An exposed isoleucine, set where a helix gives way to a loop, marks the site on this bacterial dienelactone hydrolase domain-containing protein. Other nonpolar side chains surround it, bordered by an arginine and several glutamates. The binder is a nanobody, and both chains are numbered sequentially, without an antibody scheme. All structures and outcomes described here are computed predictions, plausible but untested by experiment.

Target sequence: MSEGRKKRQDSLKAAYGTLYTEVSQLLREADPIRLIVIGAPDDEYDPEVSTILPRLREAKSPRDVQRIVHGEFAHWFGAEIAGPATDYVGVSEDIWKAWNKFHLSA

Starting nanobody: QVQLQESGGGLVQAGGSLRLSCAASGNISGIYIYGWYRQAPGKEREFVAGIIGGRTFYADSVKGRFTISRDNAKNTVYLQMNSLKPEDTAVYYCAAYDNLIRGLYWGQGTQVTVSS

In silico complex, binder last:
């Protein structure tokens, strides 16, 4: 399982380049489920990066990104751990900007 | 309002194993994040392992050797420590993260001593 997750992460790093790193950094800084503040490694949100990145092409607004990001956390951890969607506004606006920079420059 | 009691520490030779337990009691219904930390003499307390829901994560220094687990029915968190090294010698603390206070509750600690 951890070997398969790493292989998928490597494939997504290749496909998305710096966008992968940028979204990983943004989730780490937002720390929406408090993994970093309690001492988790810097890449602990990378599983969520891997599920969010393929869905970004669905987004037409920062609010769509918010729905995607919050939805992935709620799916994996449940509503109580993920918290309300409003906790994801800032990080989602930043991911939206990173996504536009990535896919519009192609 | 949350009490954490560690047990299972002791003296063990290098290469040996120990299992630490952390029994949680009190107002724990909203606690989803547990962790183990350690502090060696003269050093800062450092993160060892954590568990949130079913996801576990580890400091690099213990990956592959230590395993955190949780028994929800017993409200107990475990740290299985294998392939112990003298560098693992420390007081080990259980902690629980409470979103309401945005902070950790701590146990009193249990001493682990690994002799060469």
């Amino acid at each position: 399982m951890s070997e398969g997750r790493k292989k998928r992460q490597d494939s997504l790093k290749a496909a998305y380049g710096t966008l992968y790193t940028e979204v990983s950094q943004l989730l780490r800084e937002a720390d929406p489920i408090r993994l970093i503040v309690i001492g988790a490694p810097d890449d602990e949100y990378d599983p969520e990066v891997s599920t969010i990145l393929p869905r970004l092409r669905e987004a037409k607004s920062p609010r769509d990104v918010q729905r995607i990001v919050h939805g992935e956390f709620a799916h994996w951890f449940g509503a109580e751990i993920a918290g309300p969607a409003t906790d994801y506004v800032g990080v989602s606006e930043d991911i939206w900007k990173a996504w536009n920079k990535f896919h519009l420059s192609a | 309002q949350v009490q954490l009691q560690e047990s299972g520490g002791g003296l063990v030779q290098a290469g040996g194993s120990l299992r630490l337990s952390c029994a949680a009691s009190g107002n724990i219904s909203g606690i989803y994040i547990y962790g183990w930390y350690r502090q060696a003499p003269g050093k800062e307390r450092e993160f060892v392992a954590g568990i949130i829901g079913g996801r576990t994560f580890y400091a690099d220094s213990v990956k592959g050797r230590f395993t955190i687990s949780r028994d929800n029915a017993k409200n107990t968190v475990y740290l299985q420590m294998n392939s112990l090294k003298p560098e693992d010698t420390a007081v080990y603390y259980c902690a629980a993260y409470d979103n309401l206070i945005r902070g950790l509750y701590w146990g009193q600690g249990t001493q682990v001593t690994v002799s060469s």

That isoleucine is target Ile38. At the start, the binder's Ile33, Phe47, Phe57 and Tyr97 gather around it, and framework Tyr37 hydrogen-bonds to its backbone. Each trial modifies the current lead, initially this design, and is judged against it.

Trial 1, Y32K/I52T/N99T/I101T, is predicted to be severely damaging. In the lead, binder Tyr32 hydrogen-bonds to target Glu80, Ile52 rests against target Ile33, Leu35 and Ile81, and Asn99 meets target Arg34, while Ile101 has no stable partner. The variant cannot be placed reliably. Lost nonpolar packing is a plausible cause, but no single change can be blamed.

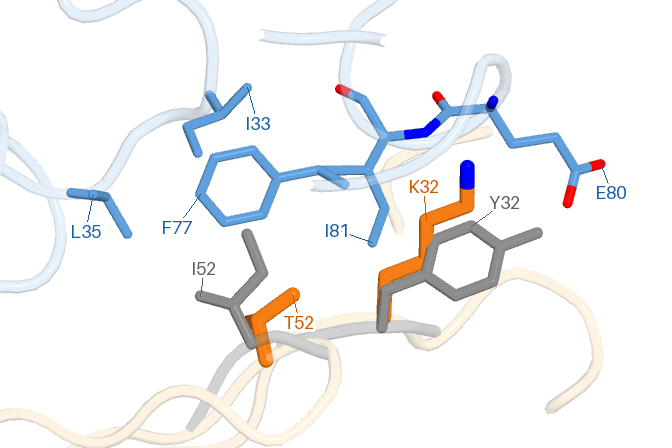
I52T and Y32K are overlaid on the earlier pose near target Ile33, Leu35, Glu80 and Ile81, with old side chains gray, new ones orange and target residues blue. Dashes in these pictures mark polar contacts in a single prediction; a bond that most other predictions lack is treated as absent in the text.

In trial 2, L104F reduces predicted binding. This CDR3 leucine only grazes target Ile38, whereas phenylalanine lies against it. The added contact does not explain the decline.

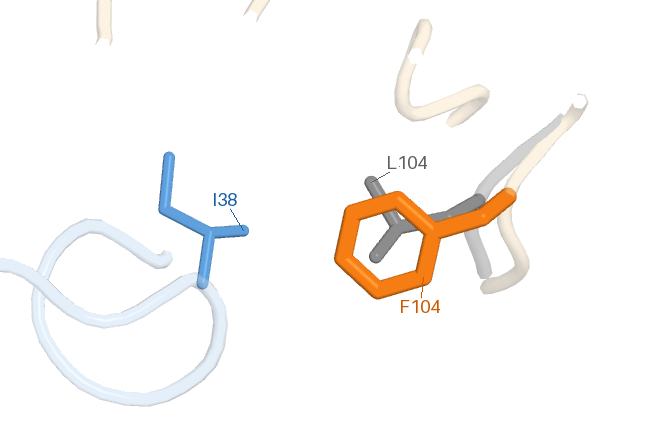
L104F is shown beside target Ile38.

Trial 3, Y32H/N99D/R102K/L104F, is predicted to be advantageous and becomes the current lead. In CDR1, His32 keeps the tyrosine's contacts with target Glu80 and Ile81. In CDR3, Asp99 forms a salt bridge with target Arg34, although Lys102 still holds a like charge near that arginine, and Phe104 meets target Ile38. Binder Lys63 also takes over a salt bridge to target Glu44 from Arg55. Pairing an acid with Arg34 may account for the gain, but it is not tested alone.

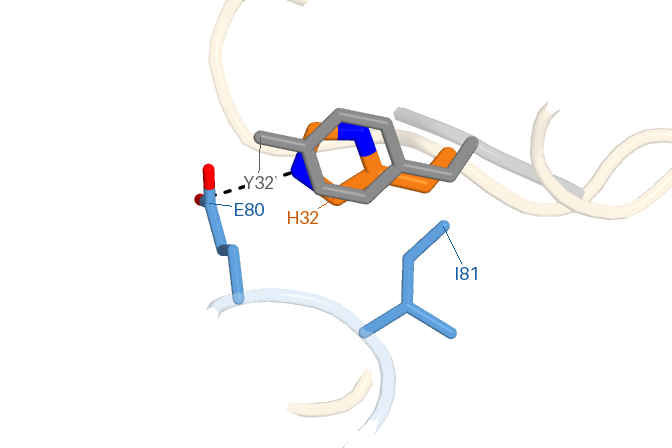
Y32H is shown with target Glu80 and Ile81.

Y97W, in trial 4, is predicted to be tolerated, with binding about unchanged, and the lead stays. Tryptophan covers target Arg34 and Val37 as the CDR3 tyrosine does, so the larger ring appears to add little.

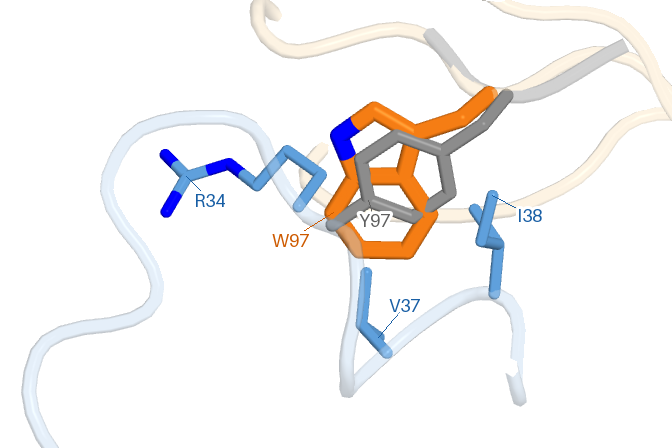
Y97W appears alongside target Arg34, Val37 and Ile38.

With I52E in trial 5, the nanobody is far less likely to bind, by the model. In the lead, Ile52 of CDR2 contacts target Ile38 and Ile81, and the variant has no dependable placement. Burying a carboxylate among such nonpolar groups is probably costly.

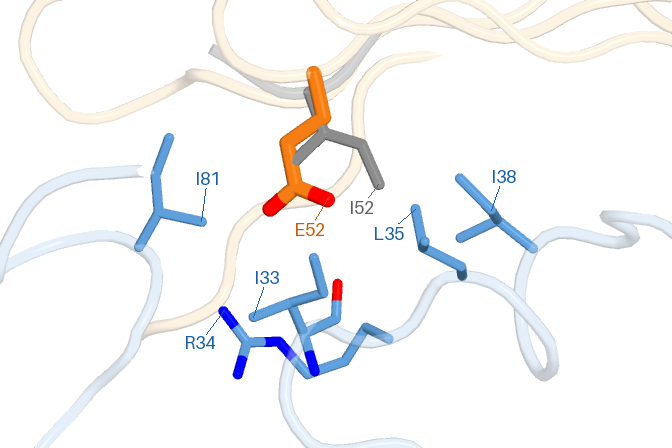
I52E is drawn among target Leu35, Ile38 and Ile81.

Trial 6, G53P/F57L/D99G/F104L, sharply reduces predicted binding. In CDR2, Pro53 gains contact with target Ile81, and Leu57 still reaches target Leu35 and Glu44. However, Gly99 gives up the salt bridge to target Arg34, Leu104 scarcely reaches target Ile38, and binder Ile52 trades its partners for target Phe77. Any of these losses could contribute.

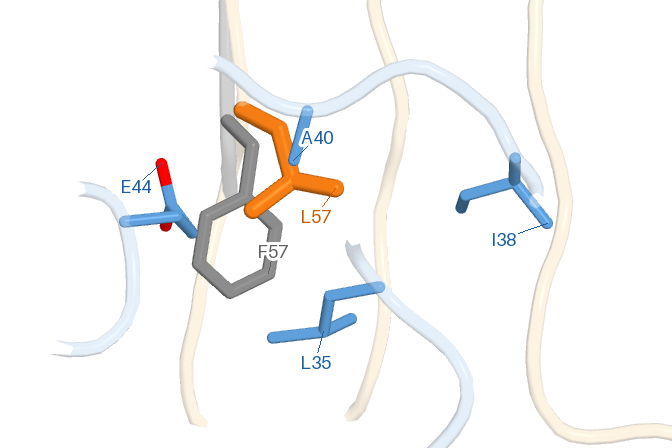
F57L is shown near target Leu35, Ile38, Ala40 and Glu44.

In trial 7, Y97N is predicted to be highly damaging. Asparagine touches target Ile38 but abandons the ring's contacts with target Arg34 and Val37, and contacts around CDR2 rearrange. Since tryptophan is tolerated, the position seems to need a broad side chain that spans both residues.

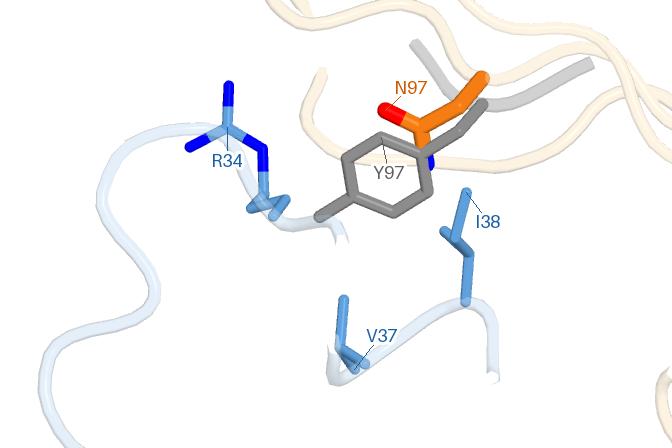
Y97N is shown with target Arg34, Val37 and Ile38.

Trial 8, I33G, improves predicted binding and is carried forward. Removing this CDR1 side chain sacrifices packing against target Arg34 and Ile38. Its neighbour His32, however, leaves target Glu80 and hydrogen-bonds to target Arg34 and the backbone of target Ile33. Glycine may give the loop the room or flexibility to settle there, so a change is worth judging by its neighbours' contacts too.

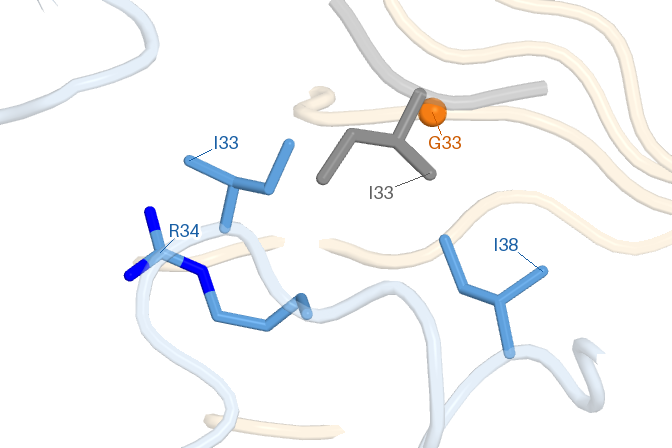
The binder's I33G is drawn opposite target Ile33, Arg34 and Ile38.

F104D, in trial 9, greatly reduces predicted binding. The lead's Phe104 lies across target Val37 and Ile38, and with aspartate the model finds no convincing complex. A short, charged group is presumably a poor match for these hydrocarbon side chains.

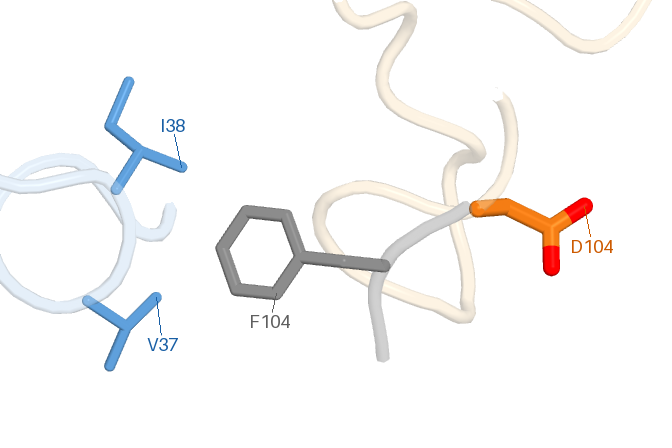
F104D appears beside target Val37 and Ile38.

Trial 10, R55G, is predicted to be severely damaging. Arg55 in CDR2 forms salt bridges with target Glu44 and Glu48, hydrogen-bonds to the Glu44 backbone and leans on target Phe77. Glycine offers neither charge nor reach, which likely explains why no reliable binding mode remains.

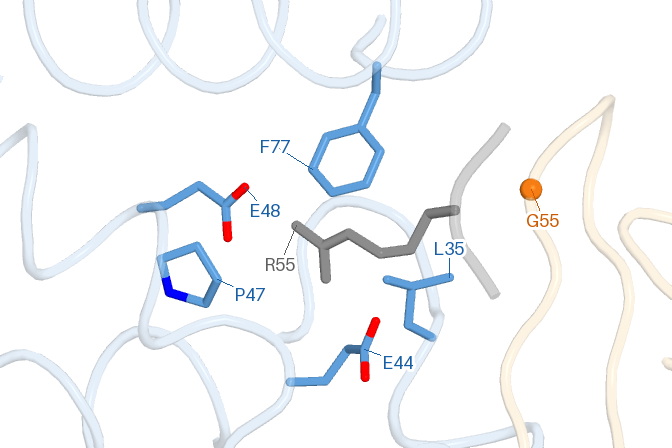
R55G is shown with target Glu44, Glu48 and Phe77.

In trial 11, F104G makes binding much less likely, by the model. The ring covering target Val37 and Ile38 is gone, and the placement becomes uncertain. Because glycine adds no charge, losing the ring may be harmful in itself.

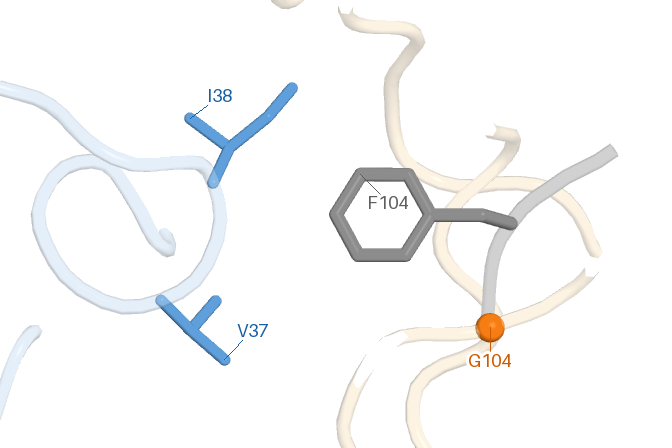
F104G is drawn next to target Val37 and Ile38.

Trial 12, F104Y, strongly reduces predicted binding. Tyrosine hydrogen-bonds to the backbone of target Val37 but loses the packing against Val37 and Ile38. Accommodating the hydroxyl may draw the ring off that surface, at a cost the new bond does not repay.

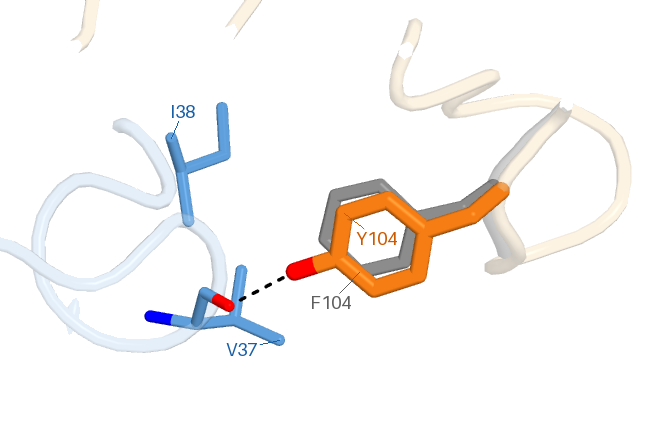
F104Y is shown against target Val37 and Ile38.

I52V, in trial 13, is predicted to be advantageous and joins the current lead. Valine keeps contact with target Leu35 and Ile81 while releasing Ile38. A smaller side chain that is still nonpolar may fit more comfortably, though the contacts alone do not explain the gain.

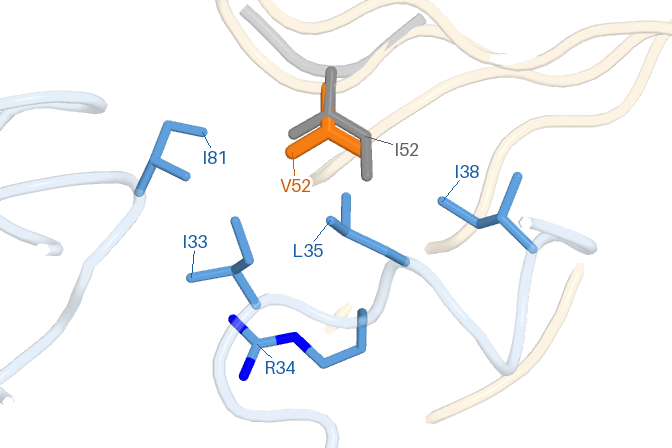
I52V appears among target Leu35, Ile38 and Ile81.

Trial 14, G33T/V52T/D99N/F104L, reduces predicted binding. Thr33, like glycine, only brushes target Ile38, and Thr52 retains valine's partners. Asn99 offers target Arg34 a hydrogen bond in place of a salt bridge, Leu104 largely withdraws from target Val37 and Ile38, and binder His32 returns to target Glu80. The costs of these shifts cannot be separated.

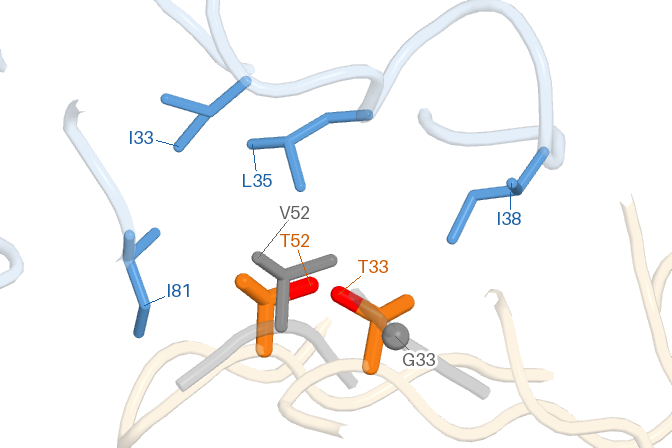
V52T and G33T are shown with target Ile33, Leu35, Ile38 and Ile81.

In trial 15, R55Q/F57Y/Y97F/F104L is predicted to be very damaging, leaving no trustworthy arrangement of the chains. Although the changes look mild, glutamine cannot form salt bridges with target Glu44 and Glu48, and the rest alter rings that enclose target Ile38. The harm may be cumulative.

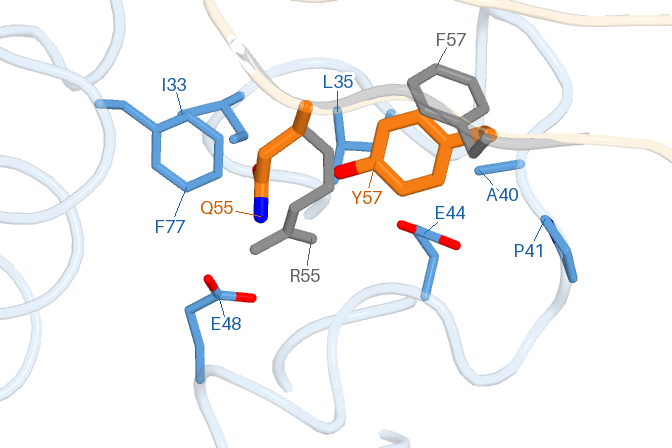
F57Y and R55Q are overlaid on the earlier pose near target Leu35, Glu44, Glu48 and Phe77.

Trial 16, G33E/R55W/Y97F/F104V, gives a design far less likely to bind, by the model. It removes the charge facing the target's glutamates, puts an acid near target Ile38 and trims both CDR3 side chains lying on target Val37. Without a credible structure, these remain only possible causes.

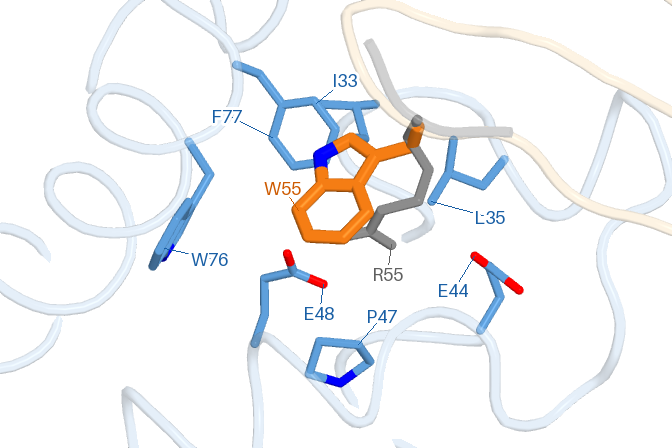
R55W is superimposed on the earlier pose beside target Glu44, Glu48, Trp76 and Phe77.

With G50S/T56S/Y97K/F104R in trial 17, predicted binding falls steeply, and no clear binding mode emerges. The lead's Gly50 and Thr56, in CDR2, hardly meet the target. Suspicion therefore falls on the positive charges replacing rings over target Val37 and Ile38, close to Arg34, though neither is tested alone.

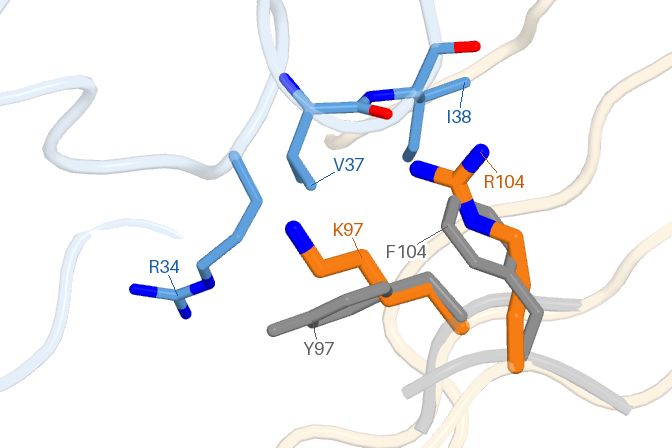
Y97K and F104R are overlaid on the earlier pose with target Arg34, Val37 and Ile38.

Trial 18, H32W/G35V/R55L/F57L, is predicted to be damaging. Trp32 keeps most of histidine's contacts but not its hydrogen bond to target Arg34, while binder Val35 gains contact with target Ile38. Leu55 preserves packing against target Leu35 and Phe77 without the salt bridges, and Leu57 reaches only target Leu35. The nonpolar replacements apparently do not make up for what is lost.

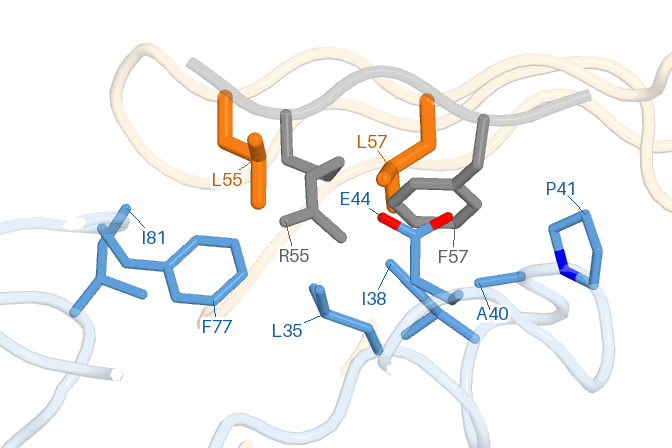
F57L and R55L are drawn near target Leu35, Ile38, Glu44 and Phe77.

In trial 19, F57Y reduces predicted binding. Tyrosine keeps the contacts with target Leu35, Ile38, Ala40 and Glu44, adds Gly39, and hydrogen-bonds to the Leu35 backbone. These contacts do not account for the decline, although stripping water from the hydroxyl might.

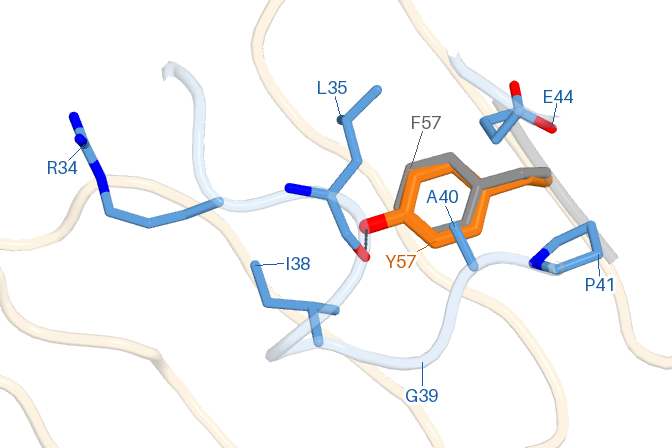
F57Y is shown with target Leu35, Ile38, Gly39, Ala40 and Glu44.

The best design overall is that of trial 13, carrying Y32H/I33G/I52V/N99D/R102K/L104F. Its predicted binding is greatly improved over the start, and its interface is modelled with confidence.

Final nanobody: QVQLQESGGGLVQAGGSLRLSCAASGNISGIHGYGWYRQAPGKEREFVAGIVGGRTFYADSVKGRFTISRDNAKNTVYLQMNSLKPEDTAVYYCAAYDDLIKGFYWGQGTQVTVSS

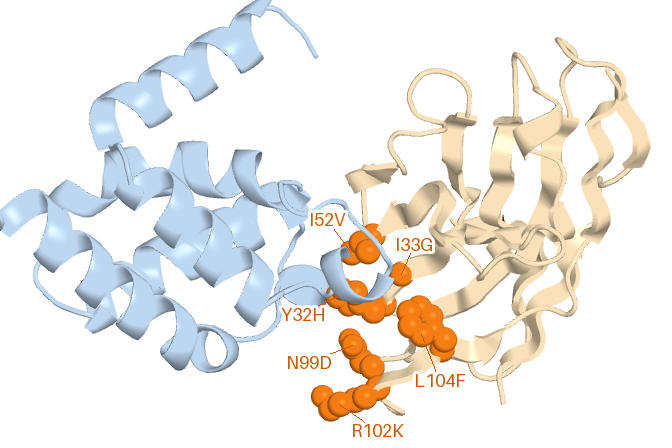
The final complex is shown with the target pale blue, the binder pale orange and side chains that differ from the start as orange spheres.

The predictions favor a binder that covers the target's Leu35, Val37 and Ile38 with nonpolar side chains and answers the charges on either side. The cover comes from phenylalanines at binder positions 57 and 104, tyrosine or tryptophan at 97 and a compact valine at 52, supported by framework Tyr37 and Phe47. The preference for Phe104 depends on context, since it is unfavorable when added alone to the starting design. At the edges, the model favors Arg55 against target Glu44 and Glu48 and, on less direct evidence, Asp99 and His32 against target Arg34, with glycine at binder position 33. The changes to avoid are an acid at 52 or 104, a small side chain at 97 or 104, loss of the arginine at 55, and a hydroxyl on the ring at 57 or 104, even where it makes a new hydrogen bond.